Side-chain substitutions in a minibinder against a C_GCAxxG_C_C family protein

Let me begin with an arginine. It sat on a helix of our target, a C_GCAxxG_C_C family protein from Gammaproteobacteria, a positive charge in a site that also offered acidic side chains and leucines.

Here is the target: MSNSQRSDDELSSADTEPQLAVQRFCNGCNCAQAVITSFADRYGVDTELAMRISSGLGGGVGRMGDICGTLSGAALVLGLQMGPKTSDDVSAKEATYNATRLLQERFMARHGSNRCKELLQKDLSIPAEYQEAKSLGLFKTQCPDYVETVVTLLNRILEESEHTE

And here is the 64-residue starting binder: QKAAVLRQYADRWLERQLAYEPENKPEVVRRLLRRVRRYQEVGPDEITDEIVAYYREKVRELLF

That arginine was the target's Arg110. The binder's first helix ran to it from the target's Leu136, while the second faced the target's Asp9, Asp145 and Glu148. Every structure and binding effect here was computed, and none was measured. Each step altered the best design so far. Substituted residues always belonged to the binder, and the partners they touched to the target.

1. We started with R38Y and Y39L in the second helix. Arg38 had touched Pro144 and formed a salt bridge with Asp145, and Tyr39 had rested on Thr141. Predicted affinity hardly moved, so the starting design stayed. Tyr38 reached Val22, Cys26 and the Lys140 backbone, perhaps offsetting the lost salt bridge, while Leu39 still met Thr141.

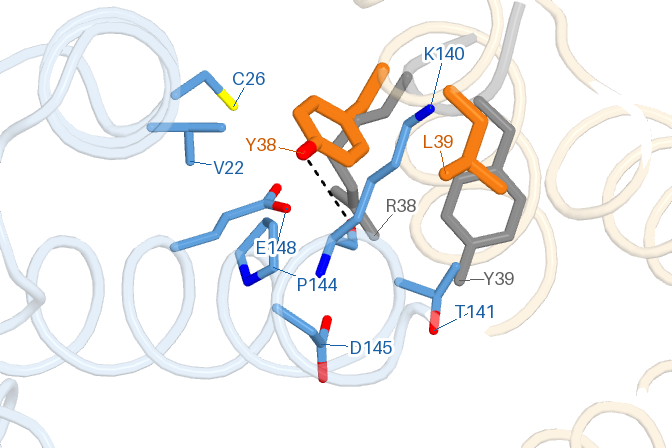
R38Y and Y39L near Thr141, Pro144 and Asp145, with old side chains gray, new ones orange and target residues blue. Throughout, dashed lines are the polar contacts of just the one model drawn; the description keeps to bonds found in a majority of the models.

2. Y9R replaced a first-helix tyrosine that lay against Leu120 and Leu138 and hydrogen-bonded to the Leu120 backbone. The modelled interaction got stronger, and the substitution was kept. Arg9 bonded to the backbones of both Leu120 and Gln121, despite the nearby positive charge of Lys122. A flexible chain may have fitted here more easily than a ring.

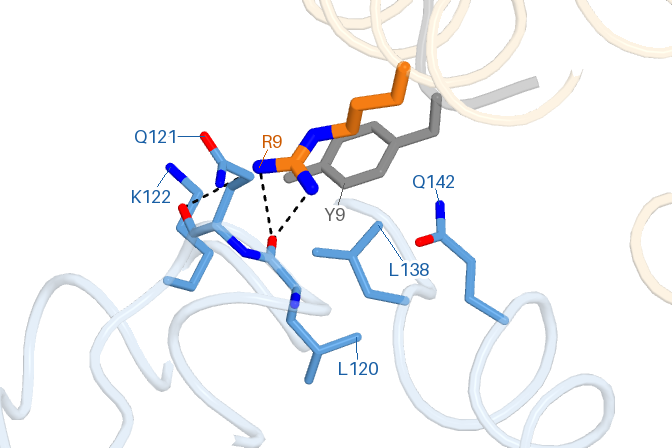
Y9R beside the target's Leu120, Gln121 and Lys122.

3. V5F and W13F came together in the first helix, where Val5 had only grazed Leu136 and Trp13 had leaned on Asp145. This design was predicted to bind far more tightly, and both were carried forward. Phe5 nestled among Gln121, Lys122, Leu136 and Leu138, while Phe13 stayed on Asp145. Burying more nonpolar surface plausibly helped, though this step alone could not divide the credit.

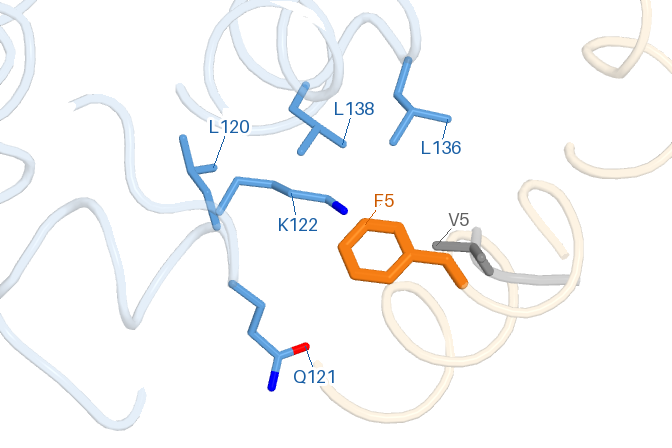
V5F among the target's Gln121, Lys122, Leu136 and Leu138.

4. In the loops, E21W replaced a glutamate salt-bridged to Arg110, and P44Y a proline touching Leu136. Predicted affinity was lower, and neither was kept. Trp21 lay against Arg110 but could not pair with its charge, and Tyr44 found no lasting partner. Either loss could have mattered.

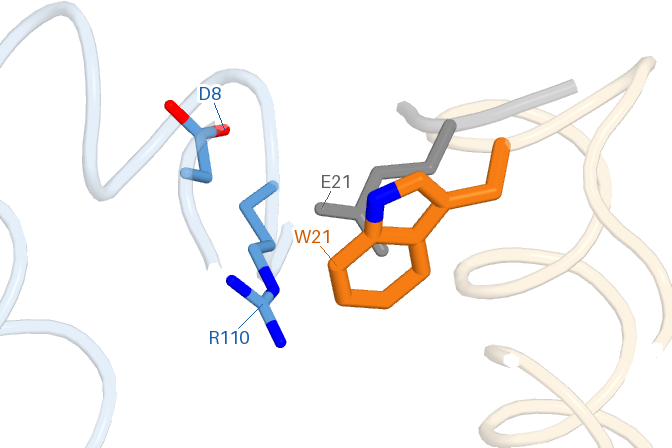
E21W near the target's Asp8 and Arg110.

5. R31H changed a second-helix arginine that paired with Glu148, hydrogen-bonded to Thr149 and pressed against the similarly charged Arg110. By the model, binding was about as likely as before, and Arg31 stayed. His31 hydrogen-bonded to Arg110, so a new bond and less repulsion may have balanced the losses.

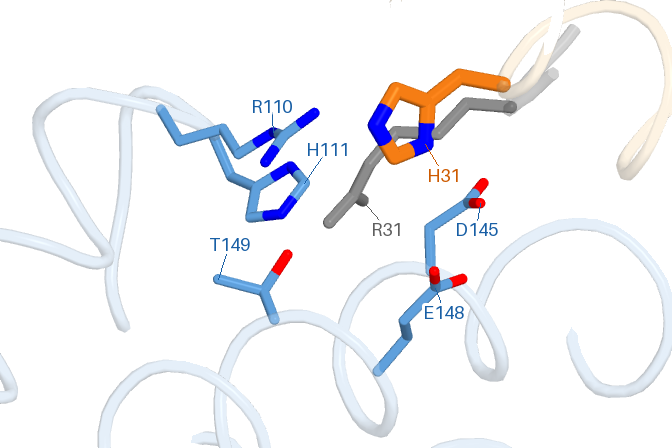
R31H with the target's Arg110, Glu148 and Thr149.

6. E21W returned alongside R31N, replacing the binder's salt-bridge partners for Arg110 and Glu148, respectively. The variant was far less likely to bind, by the model, and was dropped. It could not be placed reliably on the target, so I can only suggest that removing both charge pairs cost too much.

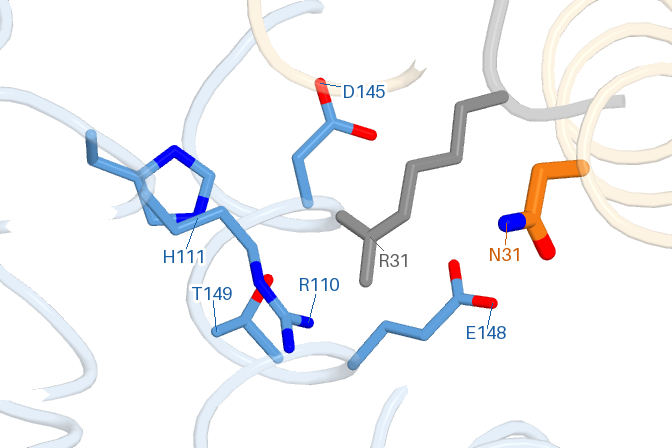
R31N with the target's Arg110, Glu148 and Thr149.

7. R9F, E27H and V42Y spanned the first two helices. Arg9 had bonded to Gln142 and the Leu119 backbone, Glu27 had sat against Asp9, and Val42 against Lys140. The modelled interaction got much weaker, and all were discarded. Neither Phe9 nor His27 held a steady contact, and Tyr42 merely brushed Gly137 and Lys140. Contacts around the target's Arg110 also went, suggesting a wider shift.

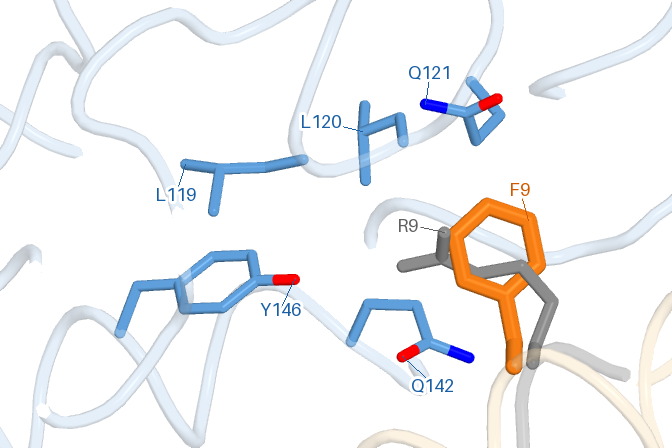
R9F beside the target's Leu119, Leu120 and Gln142.

8. Next came F5V, E21D and E27D. Phe5 had covered the patch around Leu136 and Leu138, Glu21 had paired with Arg110, and Glu27 had adjoined Asp9. The result was predicted to bind more weakly and was set aside. Val5 scarcely reached Leu136, and Asp21 lost Arg110, although Asp27 picked up that salt bridge. Shorter reach at positions 5 and 21 was a plausible cause.

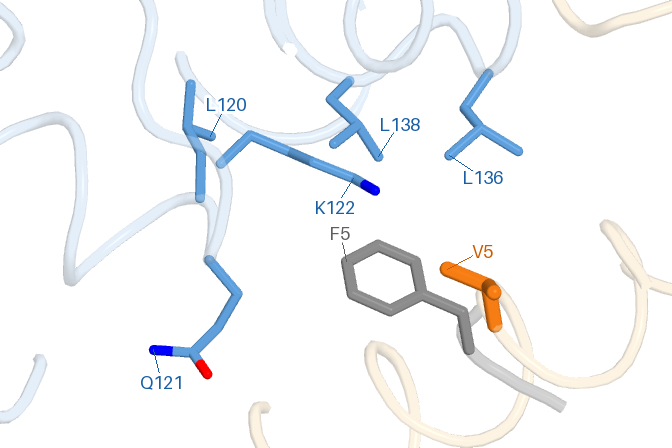
F5V facing the target's Gln121, Leu136 and Leu138.

9. Y20R exchanged a first-helix tyrosine that lay over Ala109 and Arg110 and hydrogen-bonded to Asp8. Predicted affinity fell, so the tyrosine remained. Arg20 gained a salt bridge with Asp8, but it left Ala109 and brought positive charge beside Arg110, which probably outweighed the gain.

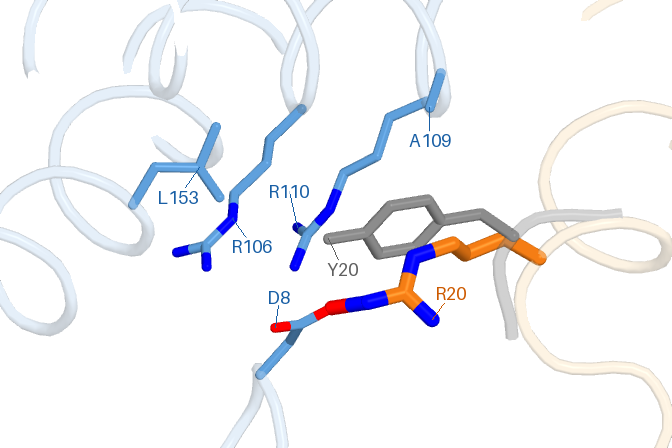
Y20R near the target's Asp8, Ala109 and Arg110.

10. F5L, L6A and R12Y all fell in the first helix. Phe5 had occupied the leucine patch, Leu6 had touched Leu136, and Arg12 had skimmed Gln121. The modelled interaction was essentially unchanged, and nothing was carried forward. Leu5 and Tyr12 made only glancing contacts, Ala6 made no stable one, and the binder's Arg9 shifted onto Leu138. These contacts did not readily explain why the lost packing was tolerated.

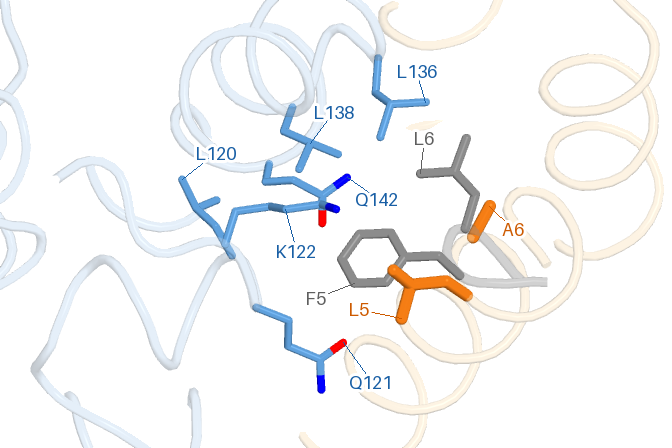
F5L and L6A by the target's Gln121, Lys122 and Leu136.

11. R9F was now paired with R35K. Arg9 had contacted Leu119, Leu120 and Gln142, while Arg35, in the second helix, had touched Gln142 and paired with Asp145. The prediction was for weaker binding, so both arginines stayed. Phe9 settled against Leu120, Leu138 and Gln142 without arginine's hydrogen bonds, and Lys35 kept the salt bridge. Either substitution might have been responsible.

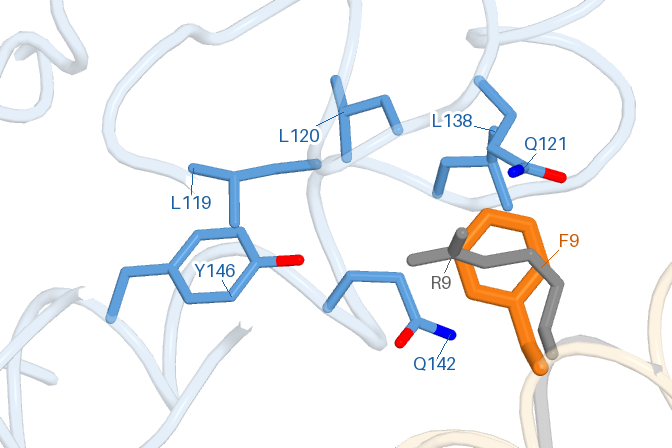
R9F among the target's Leu120, Leu138 and Gln142.

12. What about R35K alone, at that same contact with Gln142 and Asp145? Predicted affinity was lower, and it was not kept. Lys35 still paired with Asp145 and bonded to the Thr141 backbone, but no longer rested on Gln142. Charge alone apparently did not replace arginine's broad, flat tip, which could also account for the previous step.

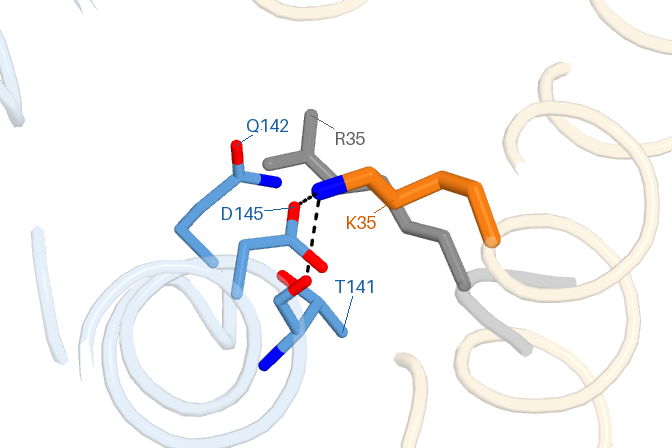
R35K with the target's Thr141, Gln142 and Asp145.

13. R9L, R12E and I47V followed. Arg9 had bonded to Gln142 and the Leu119 backbone, Arg12 had just reached Gln121, and Ile47, in the third helix, had no regular partner. This variant was predicted to bind more tightly and became the best design so far. Leu9 lay against Gln121, Glu12 hydrogen-bonded to it, and Val47 stayed off the target. A closer fit around Gln121 may have helped, but no substitution was tested alone.

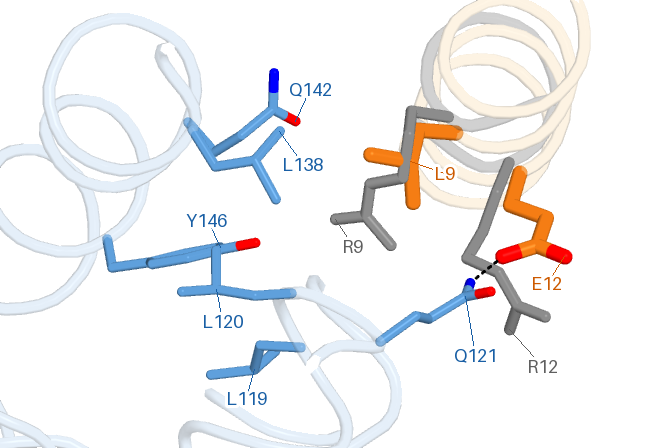
R9L and R12E near the target's Leu120, Gln121 and Gln142.

14. Early in the first helix came K2M, L6I and Q8L. Lys2 and Leu6 had touched Leu136, and Gln8 had hydrogen-bonded to Gln121. The modelled interaction weakened, and the set was dropped. Met2 and Ile6 still met Leu136, whereas Leu8 only grazed Gln121, making the lost hydrogen bond a reasonable suspect.

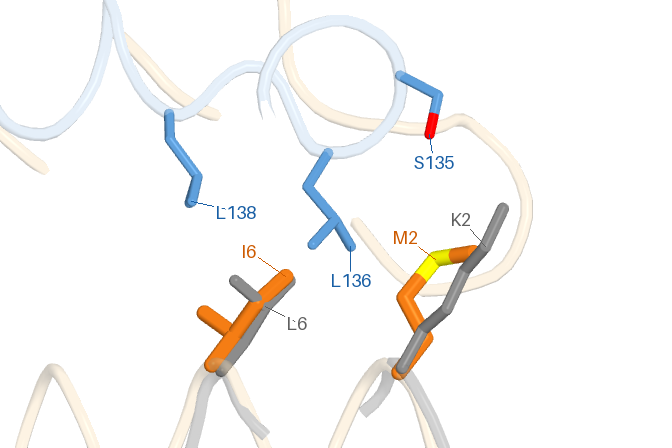
K2M and L6I beside the target's Ser135, Leu136 and Leu138.

15. F5V, on its own, removed the ring lying among Gln121, Lys122, Leu136 and Leu138. Predicted affinity was much lower, and Phe5 stayed. Val5 touched only Leu136, and distant salt bridges to Asp9 and Glu148 disappeared. I infer that the ring helped seat the whole binder.

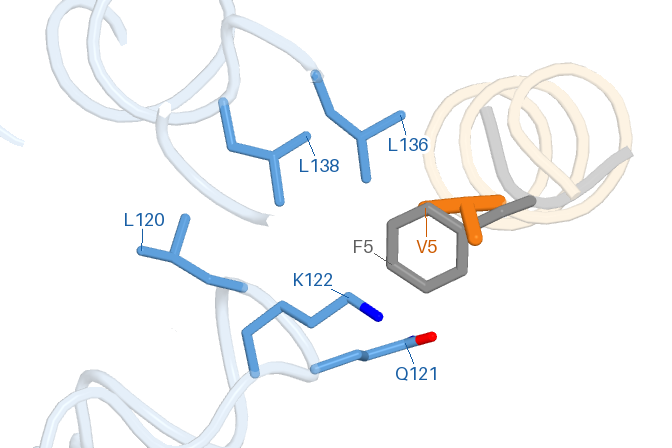
F5V with the target's Gln121, Lys122, Leu136 and Leu138.

16. R16L and R35H replaced a first-helix arginine lying on His111 and Gly112 and the arginine bonded to Gln142 and Asp145. By the model, binding became far less likely, and neither was retained. No trustworthy arrangement of the complex emerged. A mostly neutral histidine would probably pair poorly with Asp145, but the leucine could also have contributed.

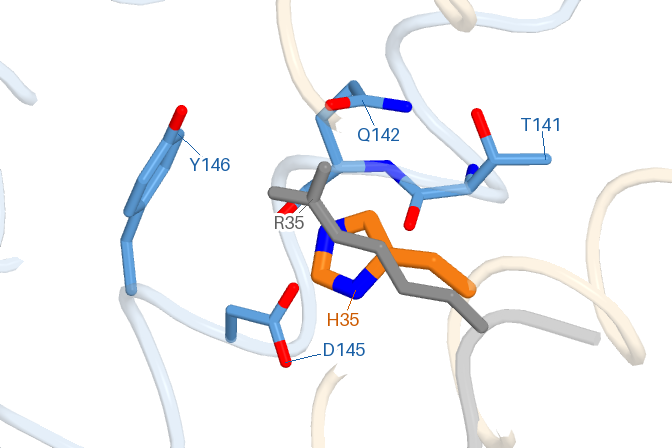
R35H, with the variant laid onto the earlier design's pose, near the target's Gln142 and Asp145.

The best design overall came from step 13. It carried V5F, Y9L, R12E, W13F and I47V, and was predicted to bind far more tightly than the start.

Its sequence was: QKAAFLRQLADEFLERQLAYEPENKPEVVRRLLRRVRRYQEVGPDEVTDEIVAYYREKVRELLF

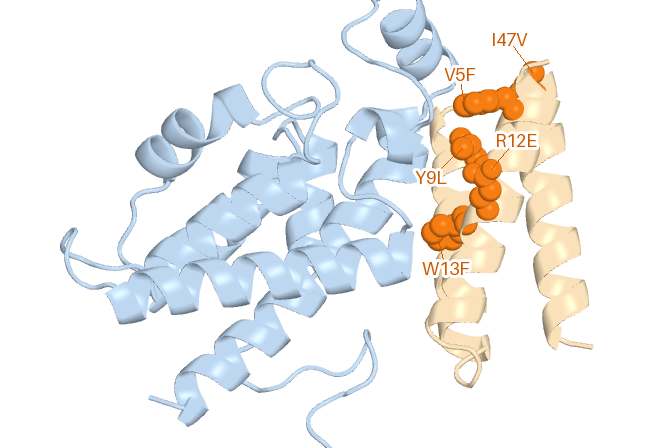
The whole final complex, with the target pale blue, the binder pale orange and side chains differing from the start as orange spheres.

So what did this target want? The predictions most clearly favored phenylalanine at binder position 5, spanning the target's Leu136 and Leu138; tyrosine at 20, over its Ala109 and Arg110; and arginine at 35, facing its Gln142 and Asp145. With less certainty, since these changed in groups, they favored binder Gln8, Leu9 and Glu12 around the target's Gln121, and a glutamate at 21 to pair with its Arg110. Binder positions 31, 38 and 39 tolerated some change.

The choices to avoid were valine at 5, although leucine passed in one combination, arginine at 20 and lysine at 35. Above all, the predictions favored a binder that covered the leucine patch at one end and offered Arg110 a ring and an opposite charge at the other.